This site on an Asp23/Gls24 family envelope stress response protein, from a Candidatus Acetothermia bacterium, mixes greasy and polar chemistry. A strand and neighbouring helices expose hydrophobic side chains among arginine, lysine and glutamate. A binder has to cover the nonpolar surface without stranding charges or backbone groups away from water.

Target sequence: MAEARVEVQLPFGRLVLRPEVLAAIVGKTVDQIEGVKLWHPKGFMGVLGGESGVELDFPEPGVISVNVKIAVMYGYPVHEVAQGVQQAVREALEGFAGVRAKEVNVYVQEVFLPELELEGGEDAAE

Starting minibinder, 63 residues: MSEEELRERLRRAIEELEAMGGPPAYFEFTIDDGGDGPDPERRREALRLAIEFLERLLRFLNS

The two are predicted to dock like this:
């Protein structure tokens, strides 16, 4: 597979989307959901542009499968949040790229604490 | 609404996507129109659809 690319068919031509565009769509979608953030590999892997928590697979032309790793804020219902992420990601990819999302798997990698101003001047520890 | 204007608008949209910084949103656009083969109006329609898509994507990523 020379490229993990998606071709959006147009009436006269095609629009070729690089995987990075699709990953950006996924990441932005997750950012819009309260109580969730995209999980990032830590350390060296994350710095070198190792996967940002989004893994894409292209089983057939025009078909994609997505694995999304997320972190959920403590206090949010994990099951419902994961379902919301799944639905939102599917809708965004199908709406923007015109692809068929065969699978959208959401993996909750961690739970994190909210950054609250309960202590006042101690916010630096975010 | 000339084809030249549409291609220029498309080029600007692509440049704007590439200039956003942060997580790189690399975008590669190709229209296989043969240059001057089919009906010019169909070519313009394809360009408009591509521009609409890119501009919608820009707004989404900037939201």
């Amino acid at each position: 597979m020379a490229e993990a690319r998606v071709e959006v068919q147009l009436p006269f031509g095609r629009l070729v989307l690089r995987p990075e565009v699709l990953a950006a769509i996924v990441g932005k979608t997750v950012d819009q959901i309260e109580g969730v953030k995209l999980w990032h590999p830590k350390g060296f892997m994350g710095v070198l542009g190792g996967e940002s928590g989004v893994e894409l697979d292209f089983p057939e032309p025009g078909v994609i499968s997505v694995n999304v790793k997320i972190a959920v804020m403590y206090g949010y219902p994990v099951h419902e949040v994961a379902q919301g992420v799944q639905q939102a990601v599917r809708e965004a990819l199908e709406g923007f790229a015109g692809v068929r999302a065969k699978e959208v798997n959401v993996y909750v990698q961690e739970v994190f604490l909210p950054e609250l101003e309960l202590e006042g001047g101690e916010d630096a520890a975010e | 609404m000339s084809e030249e204007e549409l291609r220029e608008r498309l080029r600007r949209a692509i440049e704007e996507l590439e200039a956003m910084g942060g997580p790189p949103a690399y975008f590669e656009f190709t229209i296989d129109d043969g240059g001057d083969g089919p009906d010019p109006e169909r070519r313009r329609e394809a360009l408009r659809l591509a521009i609409e898509f890119l501009e919608r994507l820009l707004r989404f990523l900037n939201s």

All structures here are computed, and changes in binding reflect a model's assessment of each interface, not measurements.

Initially, the binder's first strand lay against target L15, L17 and R18, and a loop touched target F12. Its second helix brought F53, L57, F60 and L61 onto a patch including target A24, I25, K28 and F96. Each mutant was made from, and compared with, the best design so far, and edits always refer to the binder.

## Mutant 1

P38→L was predicted to be harmless but no improvement, and was not kept. Proline and leucine both rested on target F12, so either nonpolar side chain seemed to suit this loop position.

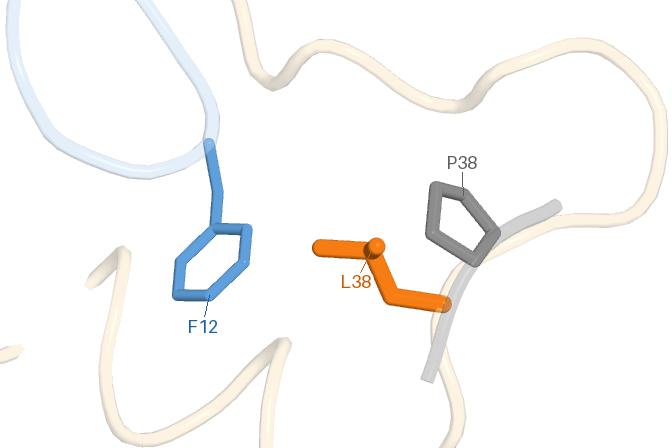
P38→L beside target F12, with the old side chain gray, the new one orange and target residues blue, as in all close-ups. Dashes in these pictures mark polar contacts in a single prediction; the text goes by what most predictions agree on, which may be fewer bonds.

## Mutant 2

T30→V/R42→E was expected to help, and became the best design so far. Loop residue T30 had only grazed the target's strand. In a shifted pose, valine lay against target F12, G13 and R14 and made a backbone hydrogen bond with F12. In the second helix, E42 also settled against F12, which arginine had scarcely reached. Exchanging threonine's hydroxyl for a methyl may have eased close packing, but the edits were not tested separately.

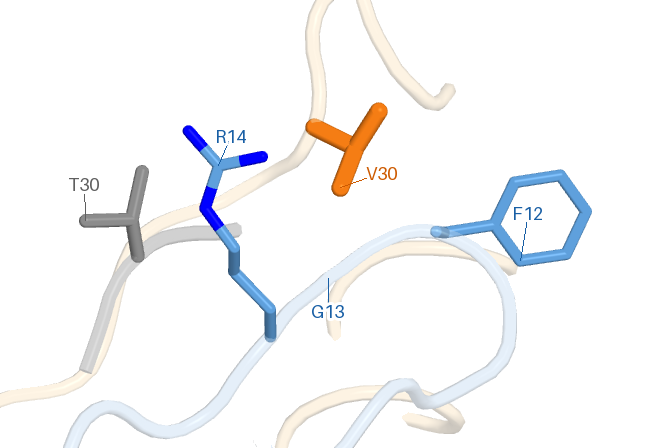
T30→V with target F12, G13 and R14, the old binder superimposed on the new pose.

## Mutant 3

The prediction for F27→Y/P38→M was harmful, and the pair was dropped. Strand residue F27 had covered target G13, R14 and L15, while P38 touched F12. The mutant could not be placed reliably, leaving no contacts to explain the loss.

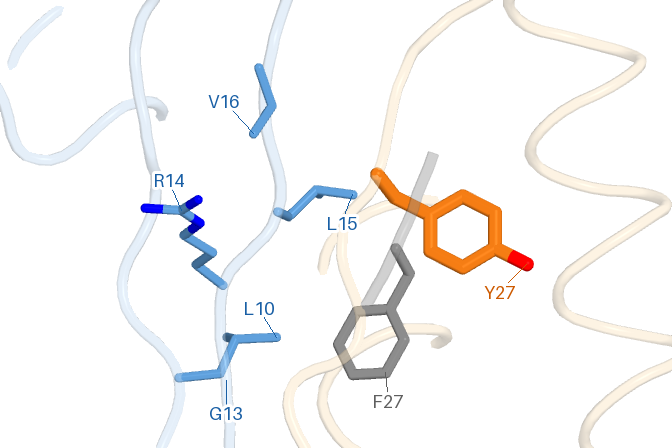
F27→Y with target L10 and G13 through V16.

## Mutant 4

P24→A/R59→D was predicted to be helpful, and both edits were carried forward. Loop residue 24 went from brushing target R18 to forming a backbone hydrogen bond with it. Alanine has the amide hydrogen that proline lacks and allows more backbone freedom, either of which could explain the bond. Helix residue 59 made no lasting contact before or after, though its charge reversal may have contributed.

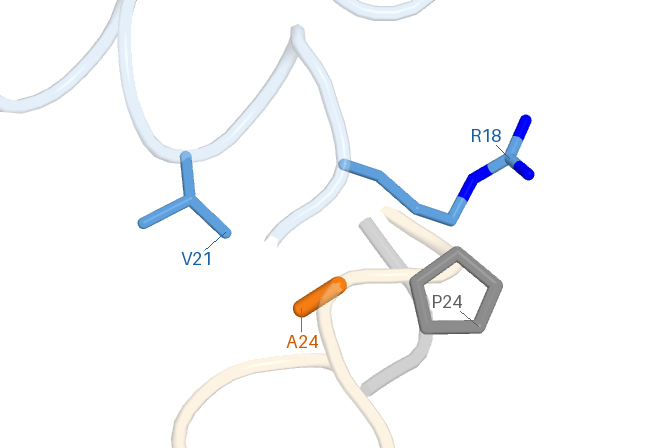
P24→A near target R18 and V21.

## Mutant 5

L61→W was expected to hurt badly and was discarded. Near the end of the second helix, leucine had fitted against target A24 and K28. Tryptophan gave no dependable pose; its double ring may have been too bulky there.

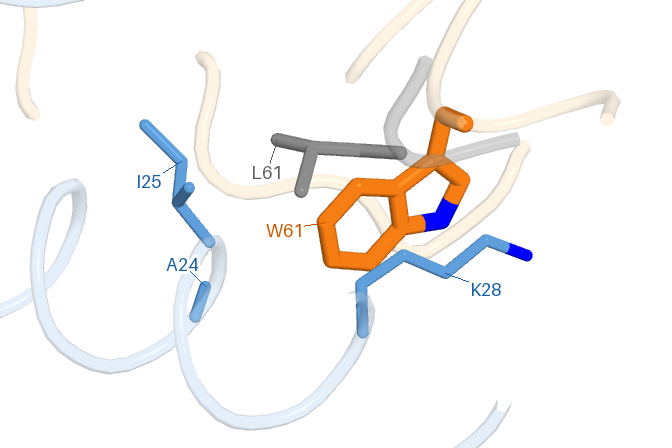
L61→W with target A24, I25 and K28.

## Mutant 6

F27→Y/L54→F was set aside with a harmful prediction. Y27 still touched target L10 and R14 but exchanged G13 for L15. Helix residue 54 stayed on target L15, while binder L49 lost target L10. Both mutants containing Y27 had now fared worse, hinting that a hydroxyl suited this largely nonpolar spot poorly, though each carried a second edit.

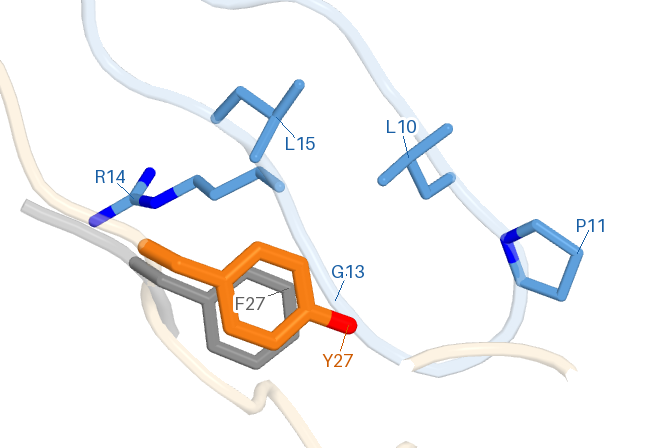
F27→Y with target L10, P11, G13, R14 and L15.

## Mutant 7

A46→L/L57→Y, both in the second helix, was predicted to be very harmful and was rejected. Residue 46 moved from target F12 to L10, and Y57 added target V21 to leucine's partners, I25 and F96. The pose shifted, breaking the backbone bonds from binder A24 to target R18 and binder Y26 to target V16, although Y26 found R18 instead. The larger side chains probably pushed the binder out of register.

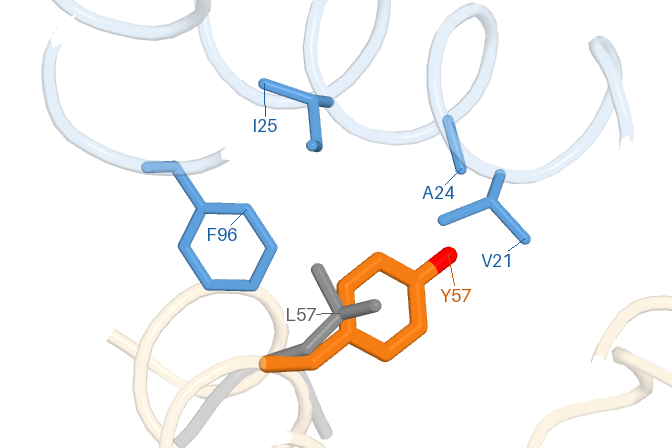
L57→Y among target V21, A24, I25 and F96.

## Mutant 8

A50→L/F60→Y was also expected to hurt greatly, and was not retained. In the second helix, L50 pressed on target L15, which alanine had hardly touched. Y60 hydrogen-bonded to target T29 and reached Q32, but lost phenylalanine's contact with I25. The binder shifted and the same backbone bonds broke, so the new contacts apparently could not compensate for the disturbed fit.

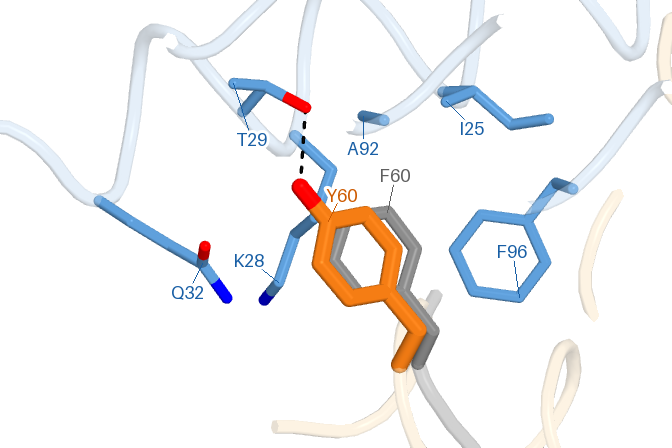
F60→Y with target I25, K28, T29, Q32, A92 and F96.

## Mutant 9

Y26→E came out as harmless in the prediction, with no gain, so tyrosine stayed. This strand position lost its hydrogen bond to target R5 and its packing on V16, but kept its backbone bond to V16. The main chain seemed to matter more than the ring.

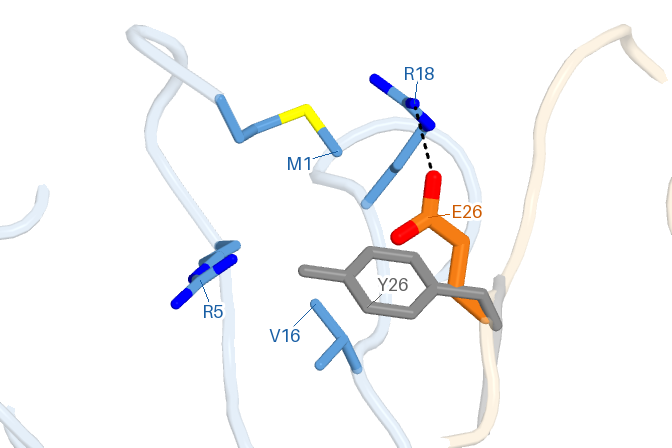
Y26→E near target M1, R5, V16 and R18.

## Mutant 10

L61→K was predicted to be strongly harmful and went no further. Leucine's packing on target A24 and K28 gave way to a backbone hydrogen bond to K28, and binder F60 lost target F96. Together with the tryptophan result, this suggested a need for a medium-sized nonpolar side chain. A positive charge beside target K28 may have added to the cost.

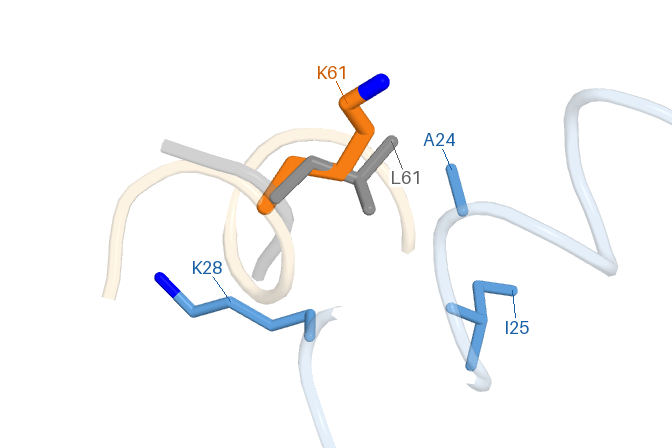
L61→K with target A24, I25 and K28.

## Mutant 11

Y26→W/F60→L was expected to hurt severely and was abandoned. Y26 had contacted target R5 and V16, and F60 had spanned target I25, K28, T29 and F96. Leucine might cover that broad patch poorly, but without a trustworthy pose the cause remained unclear.

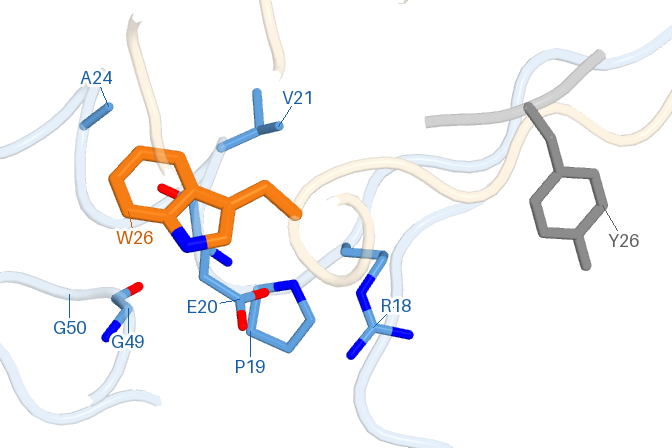
Y26→W near target R18 through V21, A24, G49 and G50, with the mutant superimposed on the earlier pose.

## Mutant 12

For A25→D the prediction was harmful, and alanine stayed. This strand residue had sat just within reach of target L15, V16 and L17. Aspartate made a backbone hydrogen bond to target R18, but the pose moved, and binder A24 and Y26 lost their existing backbone bonds. A carboxylate was probably unwelcome beside that hydrophobic stretch.

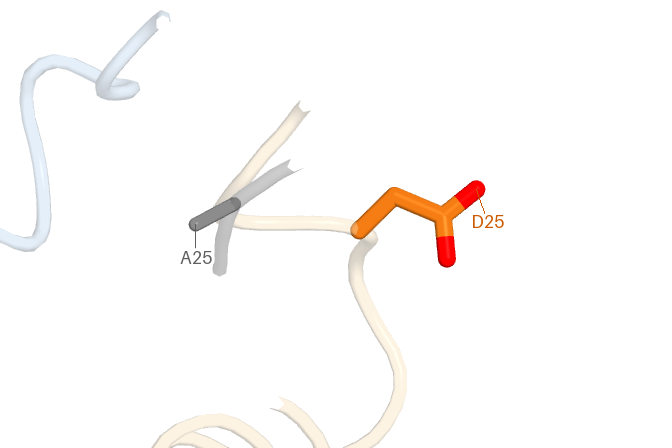
A25→D, with the old binder superimposed on the new pose and no target residue near enough to draw.

## Mutant 13

L54→V/L61→N was predicted to be highly harmful and was dropped. Valine preserved the contact with target L15. Asparagine, like lysine, traded packing on target A24 and K28 for a backbone bond to K28, and binder A24 and S63 each lost a hydrogen bond. The resemblance pointed toward position 61, without clearing V54.

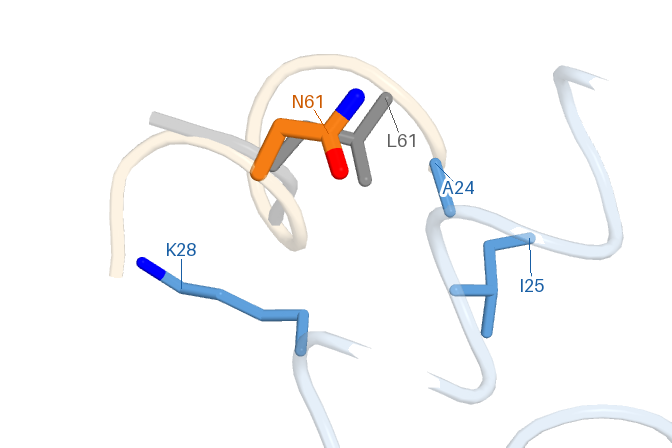
L61→N with target A24, I25 and K28.

## Mutant 14

L57→I was expected to help greatly, and became the best design so far. Isoleucine kept target I25 and F96 and added V21. Binder L61 also reached target I25, and binder A25 gained target L17 as F53 lost it. Tyrosine had touched V21 too, so that contact alone was an unlikely explanation. More plausibly, branching nearer the backbone filled the space without adding bulk.

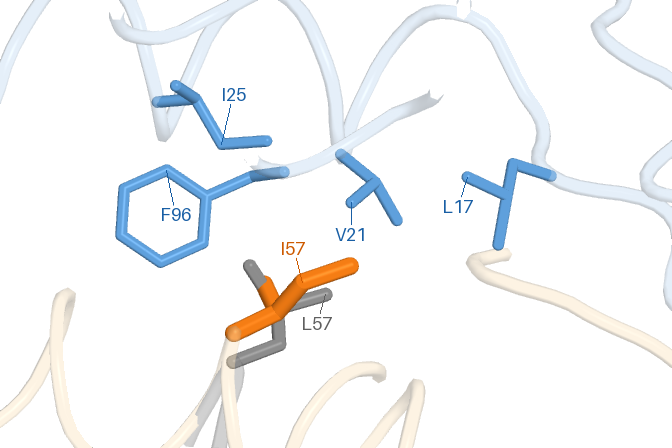
L57→I among target L17, V21, I25 and F96.

## Mutant 15

P23→L/P38→L was expected to hurt, and both prolines stayed. Loop residue 23 moved from target R18 onto E20, V21 and A24, while residue 38 remained on F12. Binder A25 lost target L17, and L61 lost target K28, among other rearrangements. The earlier neutral result for P38→L cast suspicion on L23, though that test used a different background.

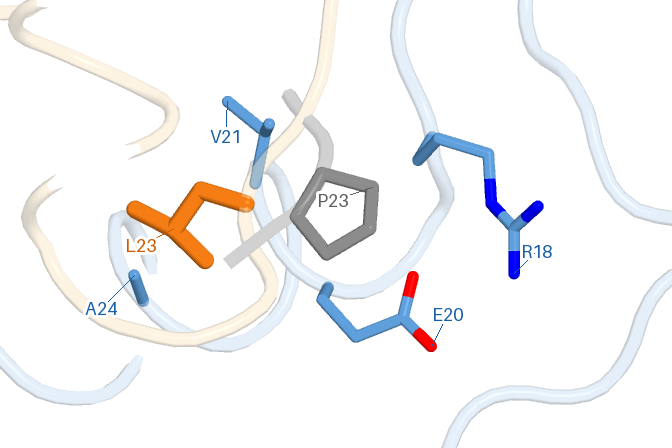
P23→L with target R18, E20, V21 and A24.

## Mutant 16

G21→V/Y26→E was predicted to be helpful and became the best design so far. In the first helix, valine rested against target E20, which glycine had only skimmed. E26 again gave up tyrosine's side-chain contacts and kept the backbone bond to target V16. Since Y26→E had been neutral earlier, valine's added packing was the likelier source of the gain, but it was never tested alone.

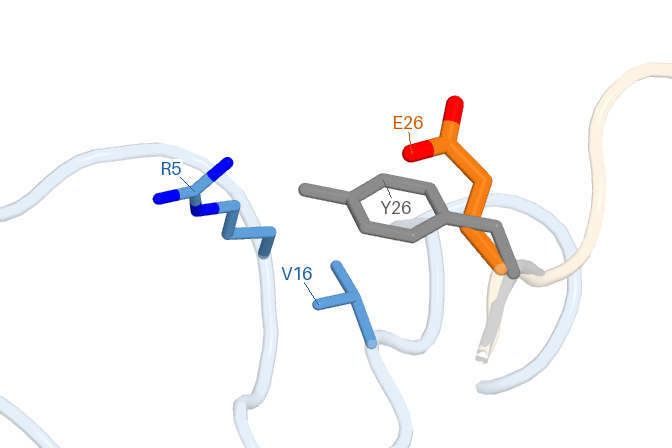
Y26→E near target R5 and V16.

## Mutant 17

E28→M was predicted to be harmless, without benefit, and was not adopted. This strand residue lost its salt bridge to target R14 while preserving its packing and backbone bond there. The charge pair appeared dispensable.

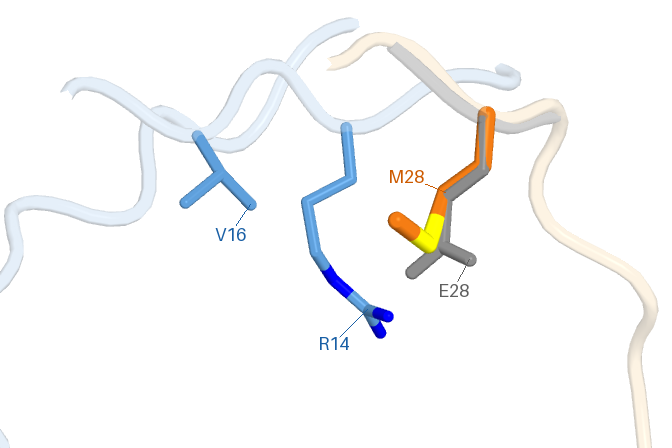
E28→M beside target R14 and V16.

## What the target wants

Mutant 16 was the best overall, with a confidently modelled interface and predicted binding far better than the start. It carried G21→V/P24→A/Y26→E/T30→V/R42→E/L57→I/R59→D.

Final sequence: MSEEELRERLRRAIEELEAMVGPAAEFEFVIDDGGDGPDPEERREALRLAIEFLERILDFLNS

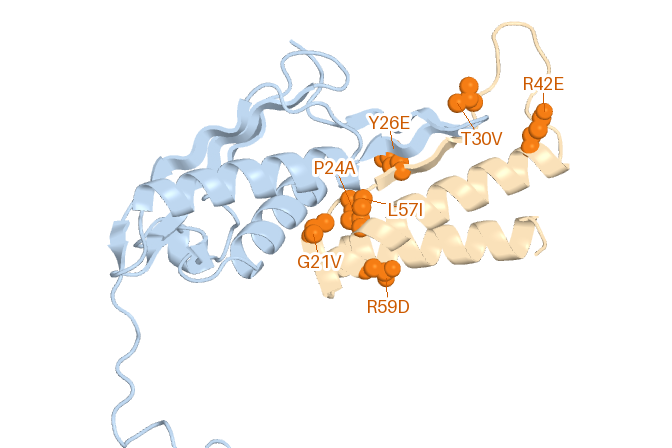
The final complex, with the target pale blue, the binder pale orange and side chains changed from the start as orange spheres.

The predictions favored a binder that followed the target's strand, with backbone bonds from binder A24, E26, E28 and V30 to target R18, V16, R14 and F12, respectively. Side chains at 26 and 28 had some freedom, whereas small, uncharged alanine was preferred at 25 and phenylalanine remained the safer choice at 27. Binder V30, P38, E42 and A46 surrounded target F12.

On the second helix, the predictions favored closely fitted hydrophobic residues: isoleucine at 57 against target V21 and I25, phenylalanine at 60 across I25 and F96, and leucine at 61 against A24, I25 and K28. Binder F53 and L54 covered target L15. The clearest things to avoid were bulky or charged residues at 61 and aspartate at 25. Paired edits also cautioned against enlarging 46, 50 or 57 and replacing F60, since added contacts brought no predicted benefit when the strand slipped out of register.